Side-chain preferences of a minibinder against a nuclear transport factor 2 family protein

The surface covered by this binder was mostly beta sheet, with aromatic and aliphatic side chains lying among charged ones. It belonged to a nuclear transport factor 2 family protein from Gammaproteobacteria, and the binder was a 77-residue miniprotein with three helices. All structures and outcomes here were computed, and none was confirmed by experiment.

Target sequence: MKIMTITTVLDEILNQQEVPLDLILNRHFSPVYRQRTNNEWEGLDGFAQHARKLREIIASGKIEVCDELRDGNLYATRHRVLCTKHNGEEVDMEVYMFAETDDDGRFIRVEEATLMLQGVESDRGLGNVR

Starting binder: GPTRAEREEQARNFKELYRAFEARHGNEHADAIDRLLMALLALAVEQGNEPFAAVIRRELAEHRVRIRAYRRRHGLN

Here is the predicted structure of the unmutated complex.
Amino acid sequence: MKIMTITTVLDEILNQQEVPLDLILNRHFSPVYRQRTNNEWEGLDGFAQHARKLREIIASGKIEVCDELRDGNLYATRHRVLCTKHNGEEVDMEVYMFAETDDDGRFIRVEEATLMLQGVESDRGLGNVR
Amino acid sequence: GPTRAEREEQARNFKELYRAFEARHGNEHADAIDRLLMALLALAVEQGNEPFAAVIRRELAEHRVRIRAYRRRHGLN
Repeated sequence: MKIMTITTVLDEILNQQEVPLDLILNRHFSPVYRQRTNNEWEGLDGFAQHARKLREIIASGKIEVCDELRDGNLYATRHRVLCTKHNGEEVDMEVYMFAETDDDGRFIRVEEATLMLQGVESDRGLGNVR
Repeated sequence: GPTRAEREEQARNFKELYRAFEARHGNEHADAIDRLLMALLALAVEQGNEPFAAVIRRELAEHRVRIRAYRRRHGLN
């Protein structure tokens, strides 16, 4: 049985852009999903808006999970995403994520903070773009 | 790469997220949290990320003290 990971979700969003986001979100997220990124809260609709904007900027991403906690419905990671933008430029982001899932494995709550490891100044807000 | 100020902000943001997480889940998931913090500390040290390593050392020590007191108060191991 394959356990859903942040790698799976981000790969679908960033690297399978021909797949409608609604399908991806319905597969991996609860309708009551709430997310806090860099102190800004949003629901599933807000996250969908964010994901659409990411696809407009990012052509592909390479995801590396560096540290991971899994314990029941708790899931926490330190992961890196090396993004390649449609214009060919790269952005390297480090993310600390603390998550909770429902019993079906869908995300119901994520709190995260991002840090740009490499990129240009305009990329610093990438984690919160809409 | 990130400046020292950005690393210090990263450490503060992590502390805020972690403390909220530990407050909600620390008693029931104490051992998993200890393992996570140990892994994060080892990596921070390897990377020379001293602001982050300092926060992790403090939070790990505080977690262990709090869990020991919680378990003693409730007659747990």

Each mutant was compared with the parent sequence, meaning the best design up to that point. Substitutions always refer to the binder.

A32M replaced an alanine in helix 2 that sat against target Leu69 and Asp71. Relative to the parent sequence, the predicted outcome for binding was a large loss. No reliable bound arrangement emerged, so there were no new contacts to inspect. A long methionine may have been hard to accommodate in these surroundings.

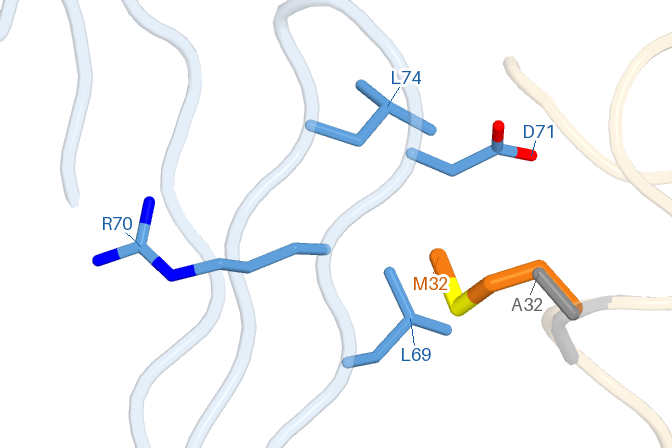
A32M laid onto the earlier pose near target Leu69, Arg70, Asp71 and Leu74, with the old side chain gray, the new one orange and target residues blue. The close-ups each come from a single predicted structure, whose polar contacts are dashed; the text goes by what most predictions agree on, which may be fewer bonds.

The binder was next changed by R7W/L17N/Y18W, all in helix 1. Arg7 had formed a salt bridge with target Glu94 and touched Leu115, Leu17 had lain against target Arg36, Phe98 and Glu111 through Ala113, and Tyr18 had also met Phe98. What followed was severe impairment of predicted binding, with no dependable placement on the target. Losing a charge pair, putting an amide on a greasy patch or adding bulk could each have contributed.

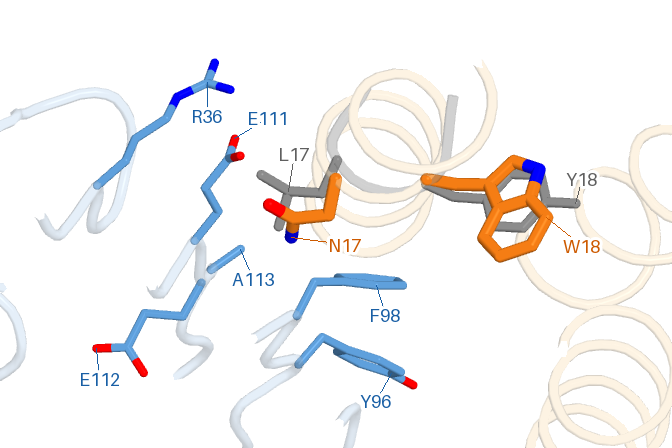
L17N and Y18W laid onto the earlier pose, with target residues including Arg36, Phe98 and Ala113.

E6Q/R7V/L40M altered Glu6 and Arg7, which paired with target Arg124 and Glu94 respectively, and Leu40 in helix 2, which touched target Asp67 and Arg78. This mutant was predicted to be a far weaker binder than the parent sequence, and its position was unresolved. Removing two salt bridges was a plausible cause, though the methionine's share could not be separated.

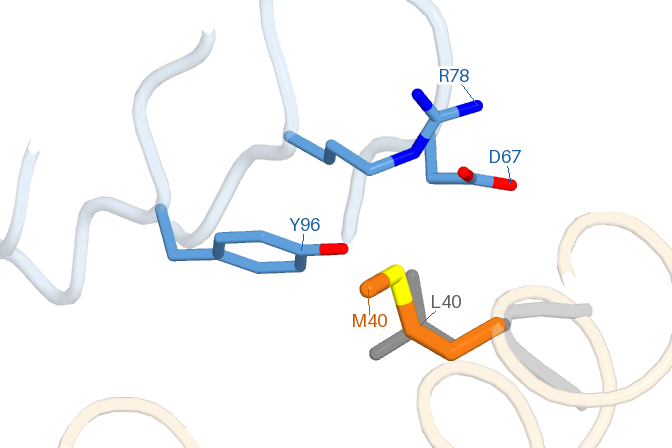
L40M laid onto the earlier pose beside target Asp67, Arg78 and Tyr96.

R7I/N13L/L36W changed Arg7 again, along with Asn13 in helix 1, which grazed target Ala113, and Leu36 in helix 2, which rested on target Leu69. With these in place, the modelled binder appeared to underperform the parent sequence badly. It found no convincing fit, perhaps because isoleucine could not pair with target Glu94 or because tryptophan crowded the sheet.

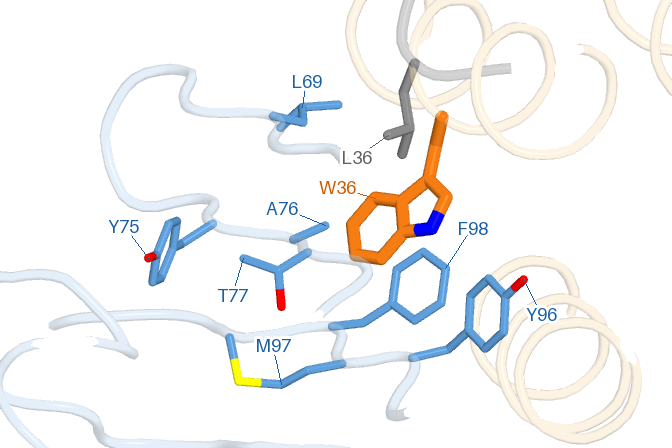
L36W laid onto the earlier pose, with target residues including Leu69, Ala76, Tyr96 and Phe98.

H29N/L36V/Q47H involved loop residue His29, which hydrogen-bonded to target Asp71 and touched Leu74, plus Leu36 on target Leu69 and Gln47 in helix 2, just within reach of target Arg78. According to the prediction, the combination likely diminished binding a great deal. The complex was too uncertain for its contacts to explain why.

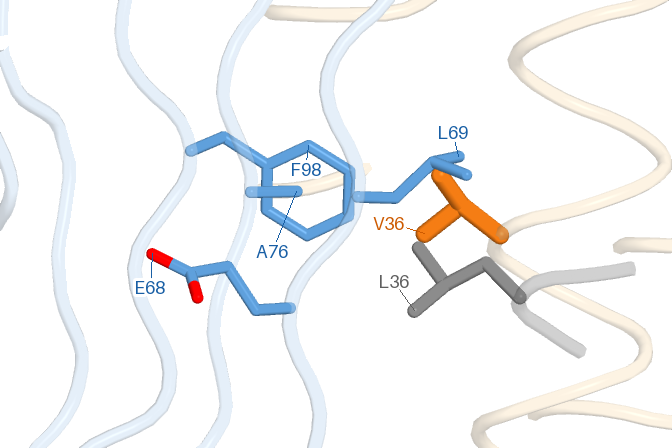
L36V with target Glu68, Leu69, Ala76 and Phe98.

R7F changed only the arginine that met target Glu94 and Leu115. With phenylalanine there, the binder's hold was expected to loosen sharply. No trustworthy pose remained. An aromatic ring can cover a leucine but cannot form a salt bridge, which suggested that nonpolar bulk was not enough at this position.

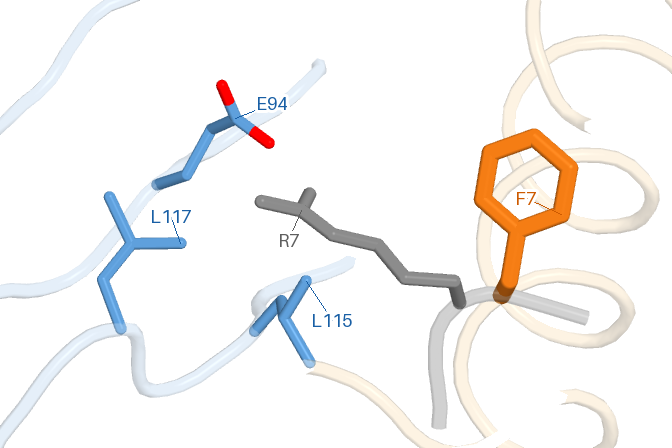
R7F laid onto the earlier pose near target Glu94, Leu115 and Leu117.

F52L replaced the helix 3 phenylalanine that leaned on target Tyr96. The computed result for binding was a large gain, and this mutant became the parent sequence. Leu52 still touched Tyr96, while binder Gln47 gained a hydrogen bond to target Glu94 and binder Leu40 lost contact with target Arg78. The smaller side chain may have let the helices settle more comfortably on the sheet.

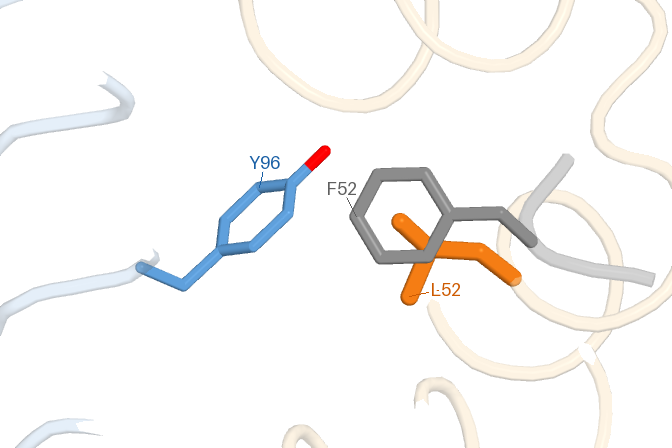
F52L beside target Tyr96.

L40F enlarged a helix 2 leucine that now lay against target Asp67 and Tyr96. It had essentially no net effect on predicted binding and was not kept. Phe40 retained both partners and added target Thr77, Arg78 and Phe98. Binder Glu16 and Leu17 also picked up target Arg36, and binder Ala39 reached target Asp67. The broader contact brought no clear benefit, for reasons the structure did not reveal.

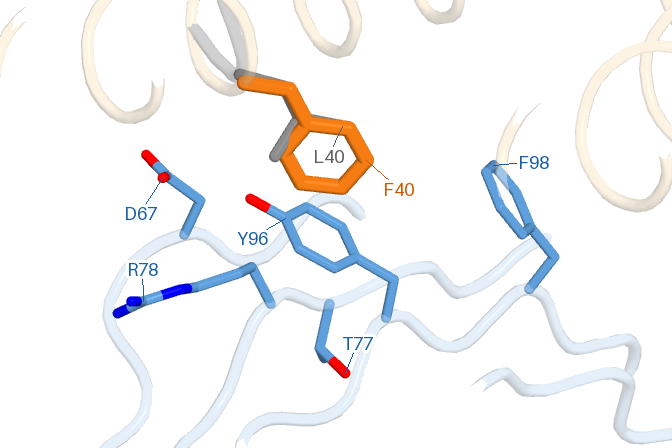
L40F among target Asp67, Thr77, Arg78, Tyr96 and Phe98.

F21A/R24G/L52V shortened three side chains. In helix 1, Phe21 had covered target Leu74 and Phe98, and Arg24 had formed salt bridges with target Glu100 and Glu111 while lying near the like-charged Arg109. Leu52 had touched target Tyr96. The mutant was modelled as a much weaker binder, without a well-defined pose. Lost packing, lost charge pairs and glycine's tendency to destabilize helices were all candidate causes.

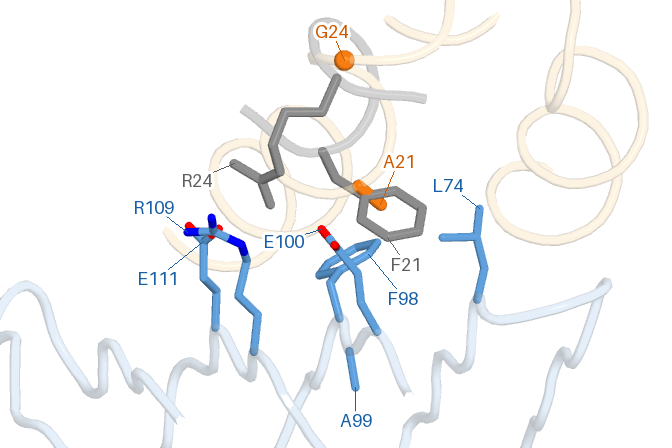
F21A and R24G laid onto the earlier pose, with target residues including Leu74, Phe98, Glu100 and Glu111.

P2A/F14L/H29I altered Pro2 in the N-terminal loop, which touched target Leu115 and Leu117, Phe14 in helix 1, which met target Tyr96 and Phe98, and His29, the partner of target Asp71. So changed, the binder appeared in the prediction to fall far short of the parent sequence. It could not be placed reliably. An aromatic contact and a hydrogen-bonding side chain went together with the proline, so no single cause could be assigned.

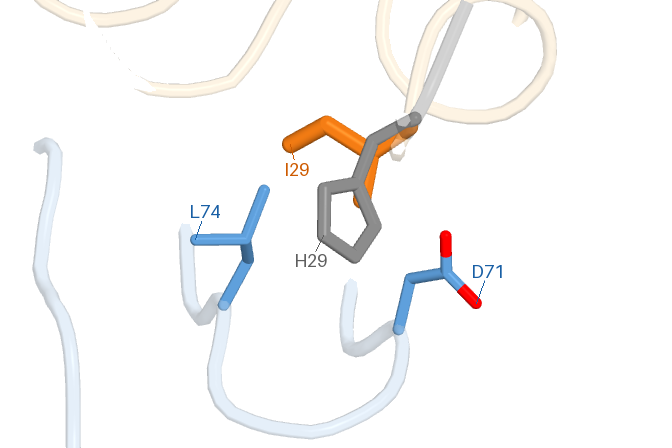
H29I laid onto the earlier pose beside target Asp71 and Leu74.

P2A alone removed the proline ring from target Leu115 and Leu117. By the model's account, it likely reduced binding, though less drastically than the triple mutant. Ala2 kept only Leu115, and the bond from binder Gln47 to target Glu94 disappeared. Proline probably helped by spanning both leucines and stiffening the loop.

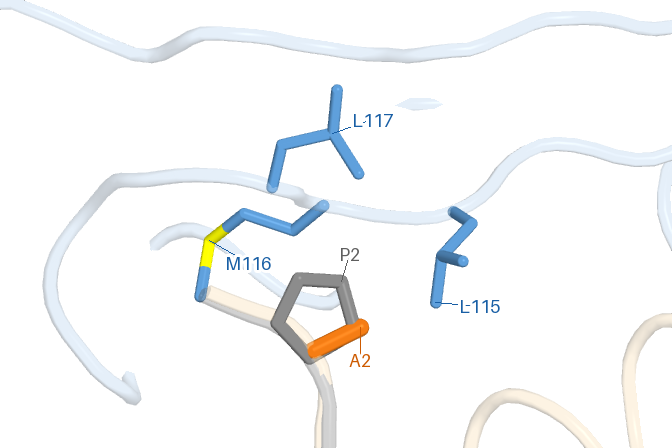
P2A near target Leu115, Met116 and Leu117.

R7K exchanged one positive side chain for another at the contact with target Glu94 and Leu115. With lysine present, the binder's grip was predicted to slacken greatly. Lys7 made no lasting contact with the target, and binder Gln47 again lost its hydrogen bond. Charge alone seemed insufficient, perhaps because arginine's longer reach and flat guanidinium group were needed to engage the carboxylate.

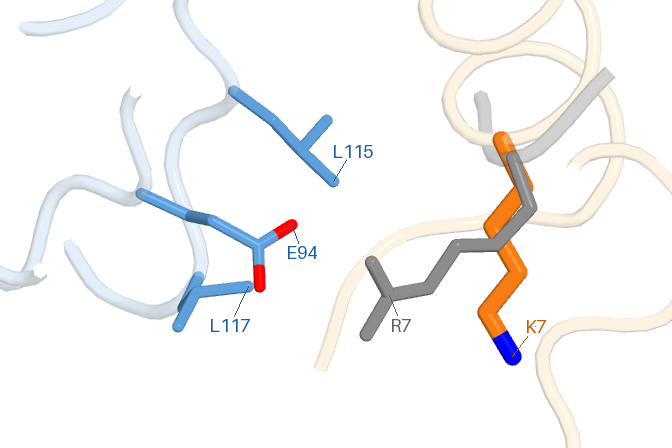
R7K near target Glu94, Leu115 and Leu117.

L36V, this time alone, shortened the helix 2 residue resting on target Leu69. Against the parent sequence, the predicted outcome was a loss. Val36 still touched Leu69, but binder Leu40 came away from target Asp67. A beta-branched residue may have shifted how this helix sat when its neighbours were left unchanged.

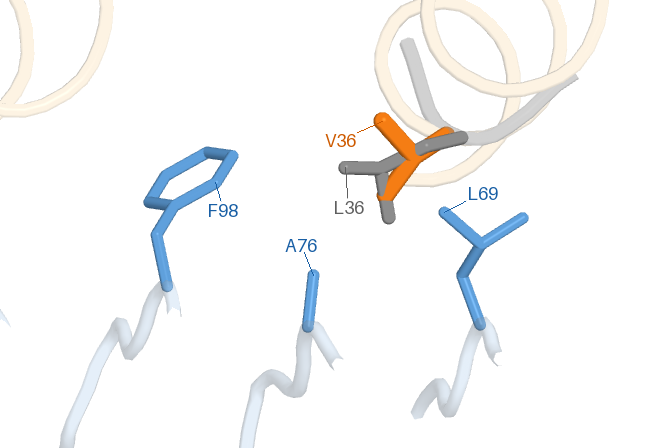
L36V with target Leu69, Ala76 and Phe98.

L17I moved the branch point of a helix 1 side chain that contacted target Phe98, Glu111, Glu112 and Ala113. Enhanced binding followed in the prediction, and L17I joined F52L in the parent sequence. Ile17 touched the same residues, so the contacts did not explain the gain, although a closer match of shape was possible.

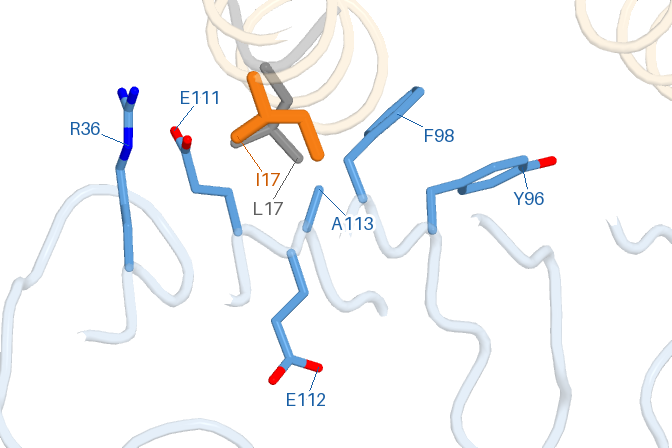
L17I with target residues including Phe98, Glu111, Glu112 and Ala113.

P2V/E6P/Y18W changed Pro2 on target Leu115 and Leu117, Glu6 opposite target Arg124, and Tyr18 on target Phe98. This mutant was computed to bind far more weakly than the parent sequence. Val2 had no stable partner, Pro6 lost the salt bridge and only brushed target Leu115, and Trp18 stayed on Phe98. Binder Asn13 gained contact with target Ala113, while binder Gln47 lost its bond to target Glu94. The pattern suggested trouble around the N-terminus, without isolating one substitution.

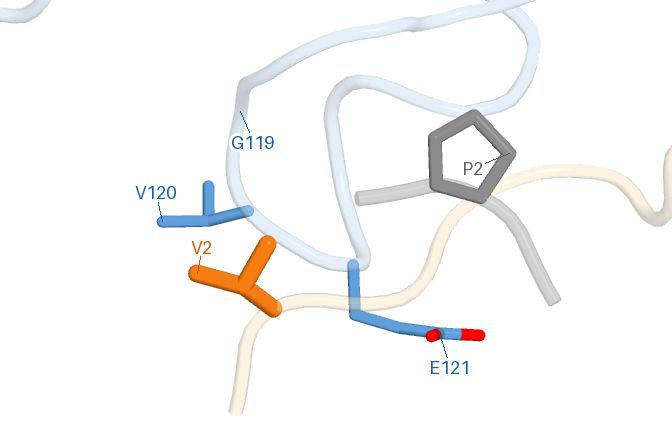
P2V, with the old binder laid onto the new pose, near target Gly119, Val120 and Glu121.

A32L enlarged the helix 2 alanine facing target Leu69 and Asp71. With leucine in place, the modelled binder appeared to underperform the parent sequence. Leu32 kept both contacts and binder Leu36 gained target Ala76 and Phe98, but binder His29 no longer packed against Asp71. As with methionine, the added bulk may have fitted poorly with the rest of helix 2 as it stood.

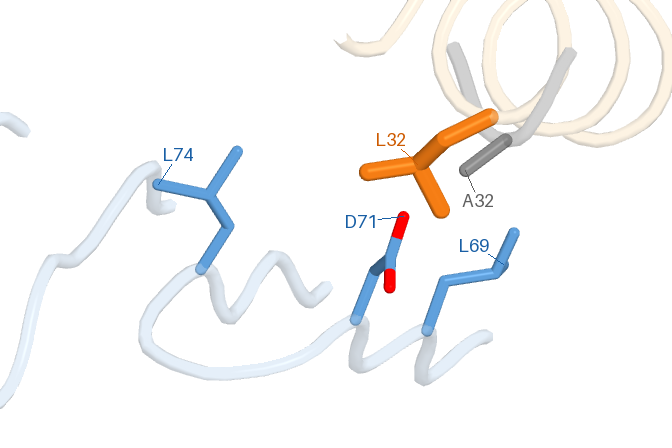
A32L beside target Leu69, Asp71 and Leu74.

A32L/L36T/L43G combined that substitution with two more in helix 2, at Leu36 on target Leu69 and Leu43 on target Arg78. From the prediction, the combination likely enhanced binding, and it became the parent sequence. Leu32 now reached target Arg70 and Leu74 as well as Leu69 and Asp71, Thr36 stayed on Leu69, and Gly43 hardly met Arg78. Binder His29 again lost its packing against Asp71, so that loss alone was unlikely to explain the result for A32L. Smaller residues along the helix may have let Leu32 seat more fully, but neither L36T nor L43G was tested alone.

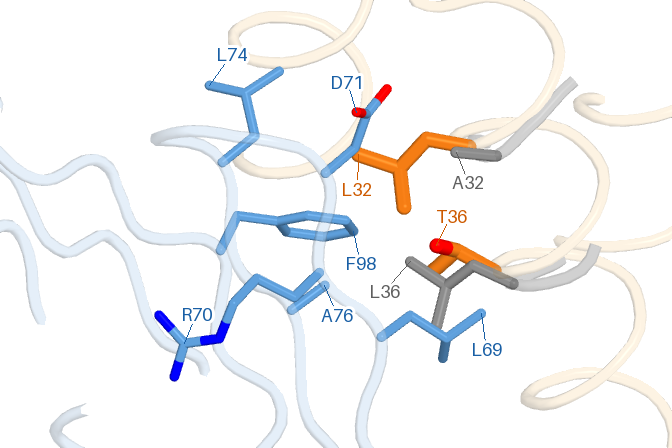
A32L and L36T with target Leu69, Arg70, Asp71, Leu74, Ala76 and Phe98.

The best design overall carried L17I/A32L/L36T/L43G/F52L and was predicted to bind far better than the starting binder, with a confidently modelled interface.

Final binder: GPTRAEREEQARNFKEIYRAFEARHGNEHADLIDRTLMALLAGAVEQGNEPLAAVIRRELAEHRVRIRAYRRRHGLN

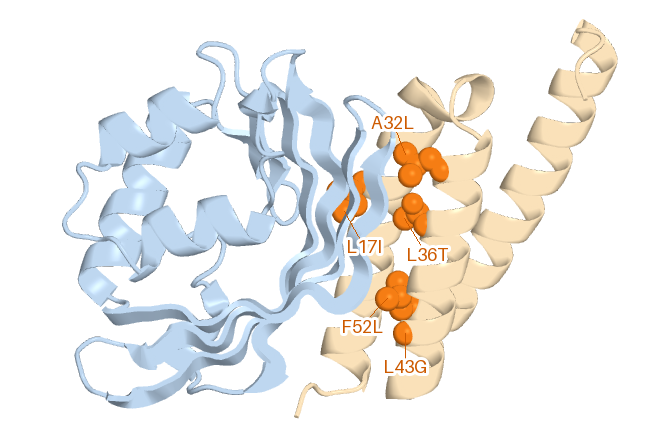
The whole final complex, with the target pale blue, the binder pale orange and side chains that differ from the start shown as orange spheres.

Taken together, the predictions favored a nonpolar face over target Leu74, Tyr96 and Phe98. Binder Phe14, Tyr18 and Phe21 supplied aromatic rings there, although they were only ever changed in combinations. Single substitutions favored isoleucine over leucine at binder position 17 and, strongly, leucine over phenylalanine at 52. Position 40 accepted leucine or phenylalanine, and proline at 2 suited target Leu115 and Leu117 better than alanine did.

Around that face, the predictions favored specific polar partners, most clearly binder Arg7 against target Glu94. The best design also paired binder Glu6 with target Arg124, Glu16 with target Arg36, Arg24 with target Glu100 and Glu111, and His25 and His29 with target Glu100 and Asp71 respectively. Binder Asn13 and Glu16 hydrogen-bonded to target Asn39. The bond from binder Gln47 to target Glu94 arrived with a large predicted gain and vanished in several losses, though it may simply have marked a well-seated binder.

The changes the predictions argued against were replacing Arg7, even with lysine, stripping several helix 1 contacts at once, and enlarging position 32 or putting valine at 36 in isolation. Along helix 2 they favored leucine at 32 when it came with threonine at 36 and glycine at 43, so side-chain size on that helix was best judged across the whole set.